Scientist: The target is an archaeal DUF4365 domain-containing protein: MKLLDLIHVNANDVKDLNEYESARLLDKLFRYEFENNSLEVSCLTFSSDPKIKDQGIDAVITKALPTGLNILPAGISIFQFKASKQVFNVKKEFCKKSLANNEWYLKPLLKEFLEKGATYVLINTREVWNYAQKEDRKKKIKNELNKIDNELEFPIEIYTAEKFRRNILK

The starting design is a 75-residue minibinder: SSKDERAAALLVILILFLLNAFPDEDLSSLISILESSNKDNSKKASLIIERIKKFKSTKEAKKYATRLARAFINS

Co-folded model of the target and the binder:
């Protein structure tokens, strides 16, 4: 962004970012983090890619990061972006229902990444949750998924609006 | 520089996410948060903060940050 844009842009009435635009802004942030740390941006895939579309994945880091970076965990990661205060539906986000037997099963690509040791990162841009609220949400996700696949274990991180404050401070 | 551009993008994200979560945040509180977040005195982040200081409300700050976000998306 040019310096003149920072000065010239005014506060004219505009519509808020929709969920797609919020995800694209996060894409720009992730790309800046990669460039600042000399990481290959080719290992970063966003939801416009048909391979991850409809798999409960808004972004994926397919190659293990050597260390954690601000909003990016170490290792491989999968991301889900939420821009609403609506109740998070675990089955809807993680599972499909079989047409053959009406049973719930994990979305195949999501399961593949979680079995590879990916961290599941939930980013909610409309919430501010404290530690206890985040831990309760993680527990609910794990308990619901354990009913479907009792051997699946994976790390969960939940980022809400306050997380981005720390990135600027560094 | 890439570091300066990152700082500006992070500040824009902070404004939007904070005001989405806390729509009643007053302007002086917002400015204080943004200044404490710009510890490295990034040139672009500082220009954004100085522009926001001239607004009358956080509503204007949100509109400005929304337009900057769209500029980042399209760059």
């Amino acid at each position: 962004m040019k310096l003149l844009d920072l000065i010239h842009v005014n506060a004219n009435d505009v519509k808020d970012l929709n969920e797609y635009e919020s995800a694209r802004l996060l894409d720009k942030l992730f790309r800046y983090e990669f460039e600042n740390n000399s990481l290959e941006v080719s290992c970063l895939t966003f939801s416009s890619d048909p391979k991850i579309k409809d798999q409960g994945i808004d972004a994926v880091i397919t190659k293990a990061l050597p260390t954690g970076l601000n909003i990016l965990p170490a290792g491989i990661s999968i991301f889900q972006f939420k821009a609403s205060k609506q109740v998070f539906n675990v089955k809807k986000e993680f599972c499909k229902k079989s047409l053959a037997n009406n049973e719930w099963y994990l979305k195949p690509l999501l399961k593949e990444f979680l079995e590879k040791g990916a961290t599941y990162v939930l980013i909610n841009t409309r919430e501010v949750w404290n530690y206890a609220q985040k831990e309760d949400r993680k527990k609910k996700i794990k308990n619901e998924l354990n009913k479907i696949d009792n051997e699946l274990e994976f790390p969960i991180e939940i980022y809400t609006a306050e997380k981005f404050r720390r990135n600027i401070l560094k | 520089s890439s570091k300066d551009e990152r700082a500006a993008a992070l500040l824009v994200i902070l404004i939007l996410f904070l005001l989405n979560a806390f729509p009643d945040e007053d302007l002086s509180s917002l400015i204080s948060i943004l200044e404490s977040s710009n510890k490295d005195n990034s040139k672009k982040a500082s220009l954004i903060i100085e522009r926001i200081k001239k607004f009358k409300s956080t509503k204007e700050a949100k509109k400005y940050a929304t337009r900057l976000a769209r500029a980042f998306i399209n760059s």

Where do they meet?

Colleague: Binder helices 1 and 4 cover a hydrophobic surface including target Leu17, Leu25, Leu29 and Phe164, bordered by acidic Asp16, Glu21 and Glu33. Binder helix 3 meets the target's N-terminal region. All structures and outcomes here are computed predictions, not measurements.

Scientist: Trial 1 changes the binder by p.Glu5Pro and p.Leu16Phe, in helix 1. Glu5 touches target Tyr32 and hydrogen-bonds to Met1's backbone; Leu16 touches target Leu17. What happens?

Colleague: The pair is predicted to be deleterious. Phe16 adds target Leu25, but Pro5 loses both glutamate contacts and may disturb the helix.

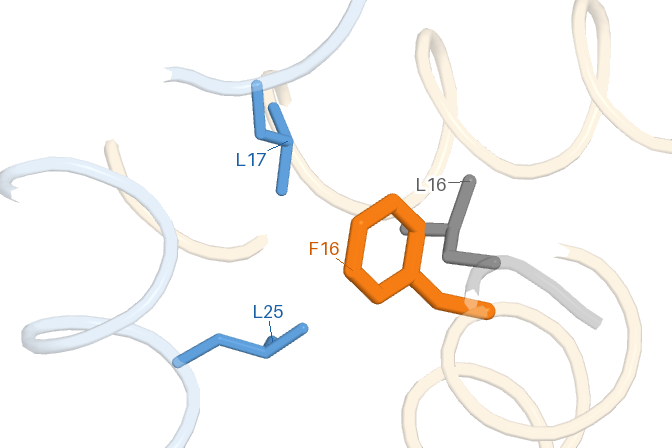
Binder p.Leu16Phe beside target Leu17 and Leu25, with the old side chain gray, the new orange and target residues blue. Throughout, dashed lines are the polar contacts of just the one model drawn; some don't hold up in repeat predictions, and the text doesn't count them.

Scientist: And trial 2, p.Asn20Asp with p.Arg51Phe? Asn20 rests against target Arg126; Arg51, in helix 3, hydrogen-bonds to target Ile7's backbone.

Colleague: It is predicted to be strongly deleterious. No reliable binding arrangement emerges, perhaps partly because phenylalanine cannot supply that bond.

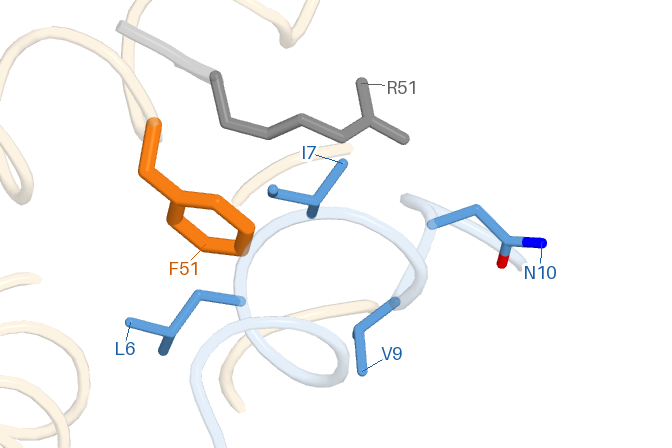
Binder p.Arg51Phe, overlaid on the earlier pose, near target Ile7 and Val9.

Scientist: Trial 3 combines p.Ser2Lys and p.Leu68Tyr. Ser2 hydrogen-bonds to target Asn36; Leu68, in helix 4, contacts target Met1 and Leu6.

Colleague: This is predicted to be deleterious. Lys2 gains a salt bridge to target Glu35, but Tyr68 has no consistent contact, suggesting its larger ring fits poorly.

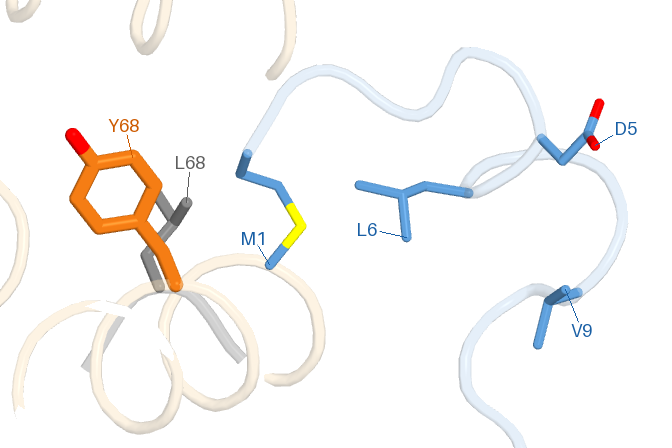
Binder p.Leu68Tyr near target Met1 and Leu6.

Scientist: What about trial 4, p.Glu60Leu and p.Ala69Ser, in helix 4? Glu60 touches target Ala11; Ala69 lies against target Leu17 and Leu25.

Colleague: Together they are predicted to be strongly deleterious, leaving the binder's placement uncertain. Burying a hydroxyl between leucines may be costly.

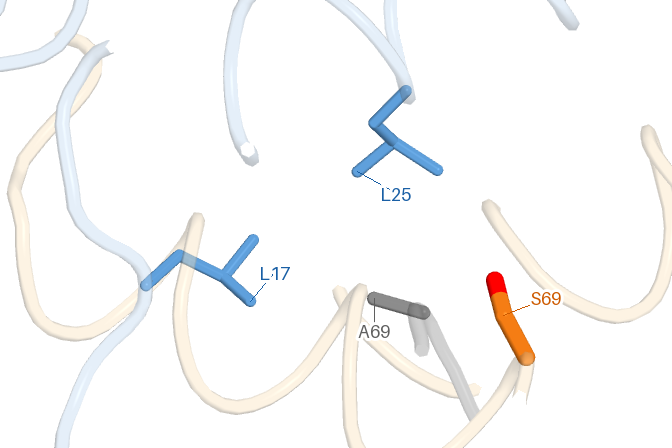
Binder p.Ala69Ser, overlaid on the earlier pose, beside target Leu17 and Leu25.

Scientist: Trial 5 brings p.Leu11Trp and p.Lys62Glu. Leu11 has no regular target partner; Lys62 forms a salt bridge with target Asp16.

Colleague: The predicted effect is strongly deleterious, with no dependable complex. Glutamate could repel that aspartate, and tryptophan could crowd the binder's fold.

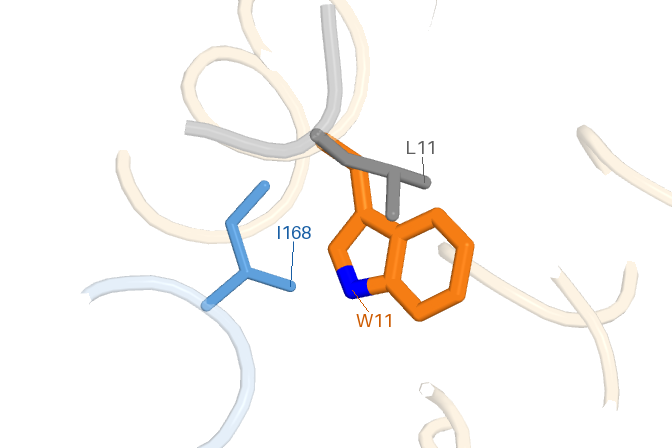
Binder p.Leu11Trp with target Ile168.

Scientist: Trial 6 pairs p.Glu5Lys with p.Ile48Tyr. Glu5 contacts target Met1 and Tyr32; Ile48, in helix 3, touches target Leu6.

Colleague: That is predicted to be deleterious, so the start remains the running best. Lys5 keeps only target Tyr32, while Tyr48 shifts to target Leu3 and Leu4, possibly a poorer fit.

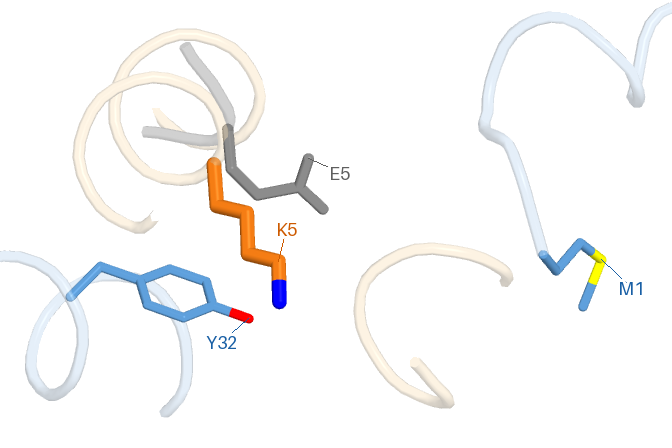
Binder p.Glu5Lys near target Met1 and Tyr32.

Scientist: Trial 7 pairs the same p.Glu5Lys with p.Arg67Lys. Arg67, in helix 4, lies against target Val9 and Val14.

Colleague: This combination is predicted to be beneficial and becomes the running best. Lys67 keeps both valines and hydrogen-bonds to target Asn10's side chain and backbone. Those bonds plausibly help, although neither change appears alone.

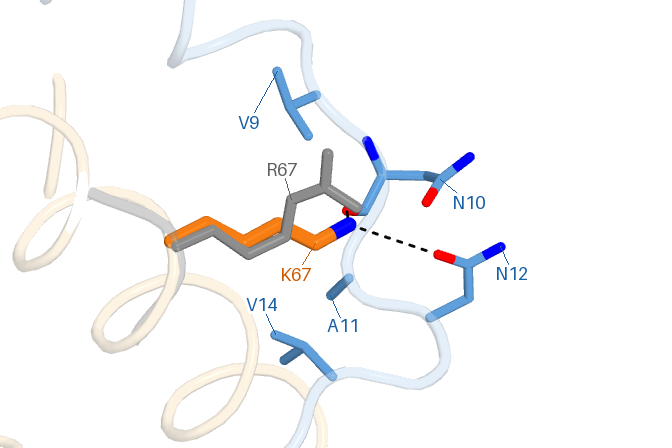
Binder p.Arg67Lys near target Val9, Asn10 and Val14.

Scientist: Trial 8 makes p.Leu10Arg and p.Arg70Ile. Leu10, in helix 1, touches target Leu29, Phe164, Asn167 and Ile168. Arg70 contacts target Leu17, pairs with Glu21 and hydrogen-bonds to the Lys15 and Asp16 backbones.

Colleague: These are predicted to be strongly deleterious, and no convincing pose remains. Likely costs are burying a charge at binder position 10 and dismantling the polar network at 70.

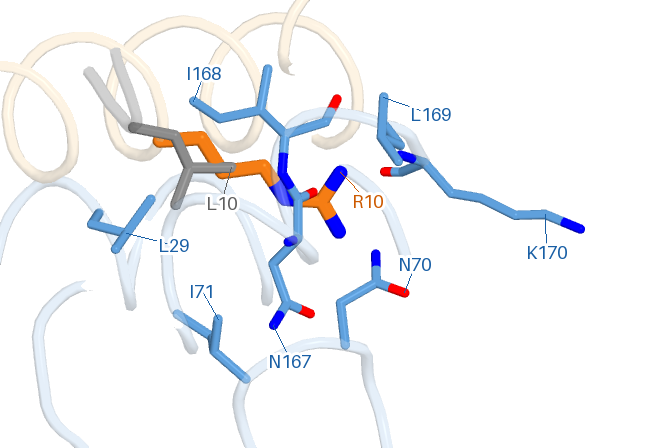
Binder p.Leu10Arg, overlaid on the earlier pose, near target Leu29 and Ile168.

Scientist: Trial 9 changes that leucine by p.Leu10Gln, alongside p.Arg51Lys. Arg51 now hydrogen-bonds to the backbones of target Ile7 and Val9.

Colleague: The pair is predicted to be beneficial, and both carry forward. Lys51 only grazes those residues. Gln10 retains target Leu29 and Phe164 while hydrogen-bonding to target Asn70 and Phe164's backbone, so a neutral amide seems to suit this partly polar pocket.

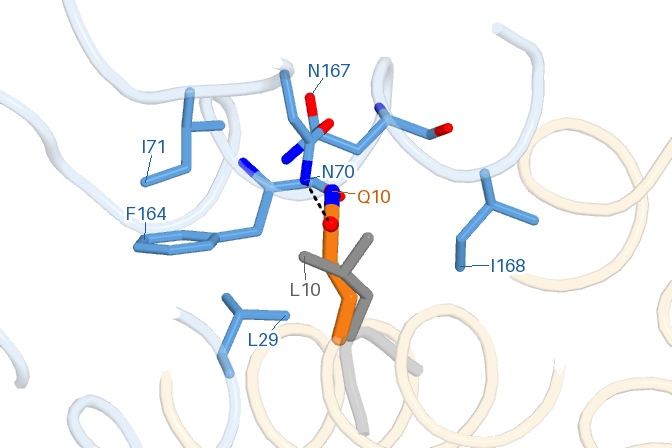
Binder p.Leu10Gln near target Leu29, Asn70 and Phe164.

Scientist: Trial 10 replaces that glutamine, p.Gln10Glu, and adds p.Lys63Met. Lys63 touches target Ala11 and Val14 and forms a salt bridge with target Asp13.

Colleague: The result is predicted to be strongly deleterious. Glu10 keeps its bond to target Asn70, but loses target Phe164 and sits near negatively charged target Glu33. Met63 forfeits the salt bridge. Repulsion and lost bonds probably both contribute.

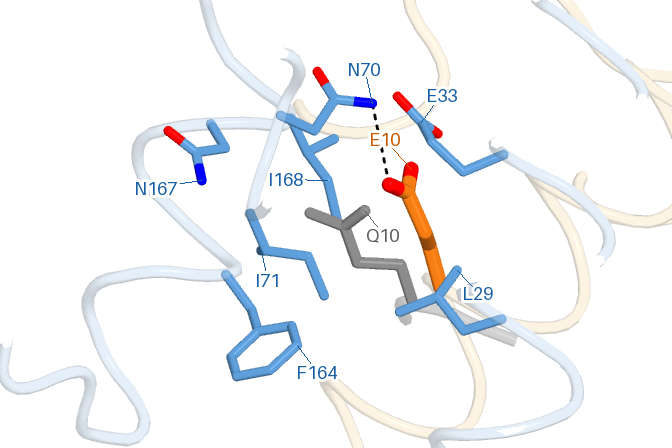
Binder p.Gln10Glu near target Glu33, Asn70 and Phe164.

Scientist: How does trial 11 fare, with p.Ser2Leu and p.Lys51Phe? Ser2 now hydrogen-bonds to target Glu35; Lys51 brushes target Ile7 and Val9.

Colleague: It is predicted to be strongly deleterious, without a trustworthy pose. Both trials with binder Phe51 end this way, which casts suspicion on it without isolating it.

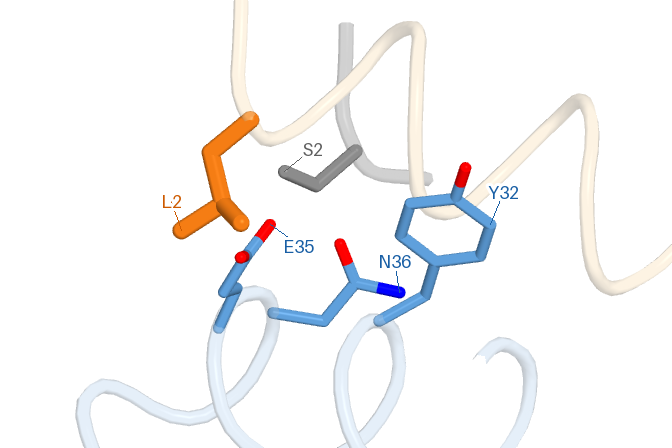
Binder p.Ser2Leu, overlaid on the earlier pose, near target Glu35 and Asn36.

Scientist: Trial 12 combines p.Arg6Val and p.Ser32Glu. Arg6 touches target Tyr32 and forms a salt bridge with target Glu33; Ser32, in helix 2, has no lasting target contact.

Colleague: Predicted to be beneficial, this becomes the running best. Val6 keeps both neighbors without the bridge, and binder Glu32 gains no partner. Binder Ser2 settles against target Glu35 and Asn36, and binder Ser37 bonds to target Arg166's backbone. Better overall seating may explain what the local contacts do not.

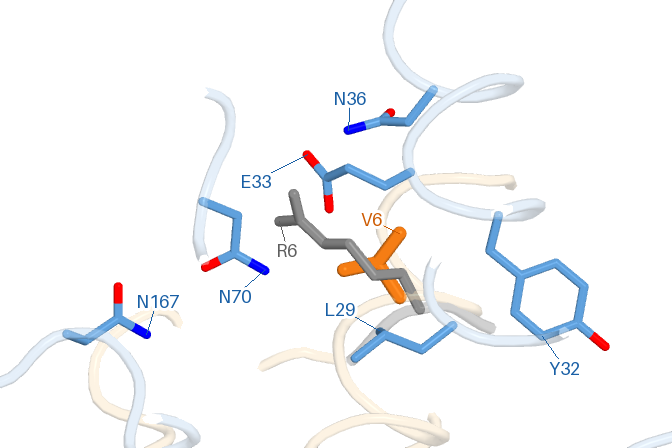
Binder p.Arg6Val near target Tyr32 and Glu33.

Scientist: Trial 13 makes p.Ile13Ser and p.Ser37Phe. Ser37 holds that backbone bond; Ile13 nestles among target Leu25, Leu26, Leu29 and Phe164.

Colleague: Their predicted effect is strongly deleterious. Ser13 scarcely reaches target Leu25 and Leu29, probably leaving a hydrophobic cavity. Phe37 trades the bond for contact with target Ile168.

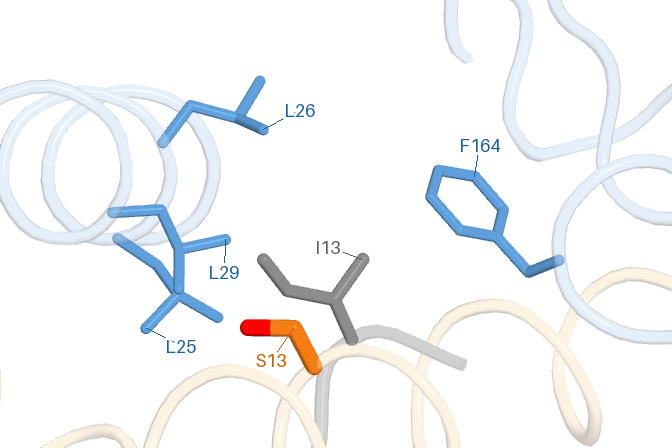
Binder p.Ile13Ser among target Leu25, Leu26, Leu29 and Phe164.

Scientist: Trial 14 restores starting residues through p.Lys5Glu and p.Val6Arg. Lys5 and Val6 touch target Tyr32, and Val6 also meets target Glu33.

Colleague: Reverting is predicted to be strongly deleterious. The bond to target Met1 and bridge to target Glu33 return, but Arg6 approaches target Arg166, and binder Ser2 and Asn20 lose contacts. Repulsion between the arginines may help outweigh the gains.

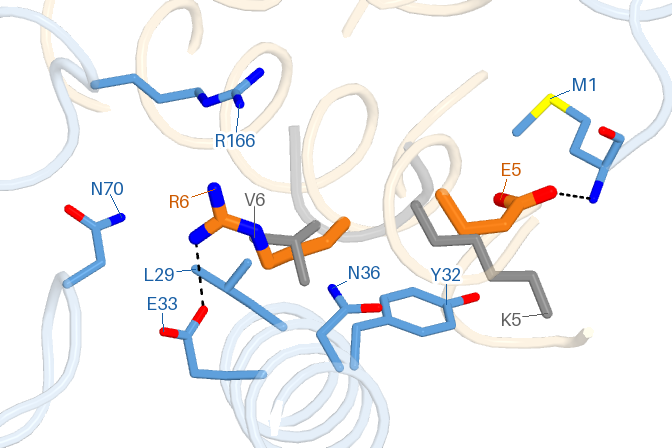
Binder p.Lys5Glu and p.Val6Arg near target Met1, Tyr32, Glu33 and Arg166.

Scientist: And trial 15, p.Phe17Trp with p.Asp40Thr? Phe17, in helix 1, contacts target Leu26, Thr125, Ala161 and Phe164; loop residue Asp40 forms a salt bridge with target Arg166.

Colleague: This is predicted to be strongly deleterious. Trp17 adds target Ile123 and Thr40 touches target Leu169, but the bridge disappears, as does binder Ser37's bond. Losing hold of target Arg166 may be responsible, or the larger ring may displace its neighbors.

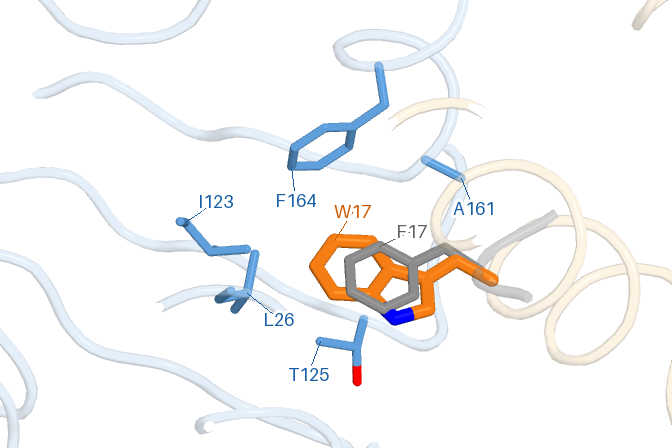
Binder p.Phe17Trp among target Leu26, Ile123, Thr125, Ala161 and Phe164.

Scientist: Trial 16 combines p.Gln10Thr and p.Phe17Lys. Phe17 occupies that same pocket; Gln10 touches target Leu29 and Arg166 and bonds to target Asn70 and Phe164.

Colleague: Together they are predicted to be strongly deleterious, and the binder cannot be placed reliably. Lysine would probably bury a charge, while threonine may be too short for glutamine's bonds.

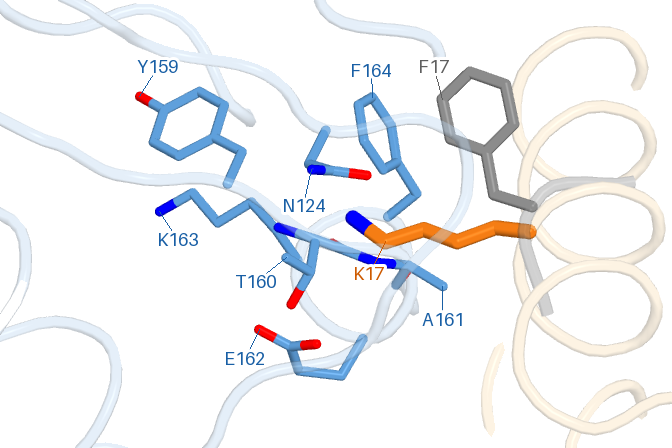
Binder p.Phe17Lys, overlaid on the earlier pose, near target Ala161 and Phe164.

Scientist: Which design is best overall?

Colleague: The one from trial 12, carrying p.Glu5Lys, p.Arg6Val, p.Leu10Gln, p.Ser32Glu, p.Arg51Lys and p.Arg67Lys. Together these are predicted to be strongly beneficial relative to the start, with a confidently modelled interface.

Its sequence is: SSKDKVAAAQLVILILFLLNAFPDEDLSSLIEILESSNKDNSKKASLIIEKIKKFKSTKEAKKYATKLARAFINS

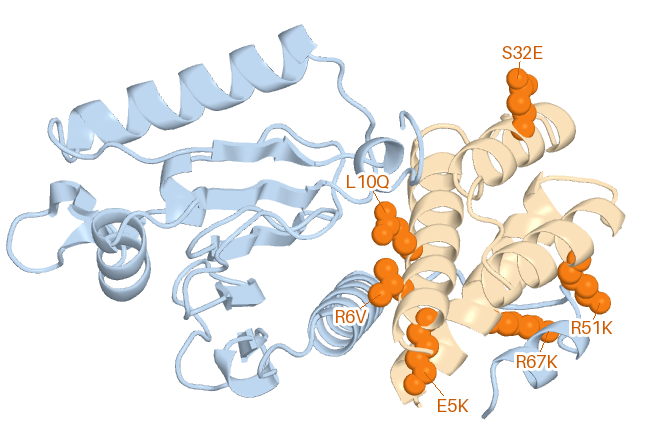
The final complex, with the target pale blue, the binder pale orange and changed side chains as orange spheres.

Scientist: What does this target want from a binder?

Colleague: The predictions favor a hydrophobic center, with binder Ile13, Phe17 and Ala69 covering the patch around target Leu25, Leu26 and Phe164. Around it, they favor matched polar groups: a neutral amide at binder position 10 for target Asn70, lysine at 67 for target Asn10, positive side chains at 62 and 70 for target Asp16 and Glu21, and an acid at 40 for target Arg166. Binder Lys5 with Val6 is preferred over the starting pair.

Because the changes come in pairs, individual lessons remain inferences. Still, the predictions argue against polar or charged residues in the center, like charges near target Asp16, Glu33 or Arg166, proline in helix 1, and aromatic rings at binder positions 48, 51 and 68.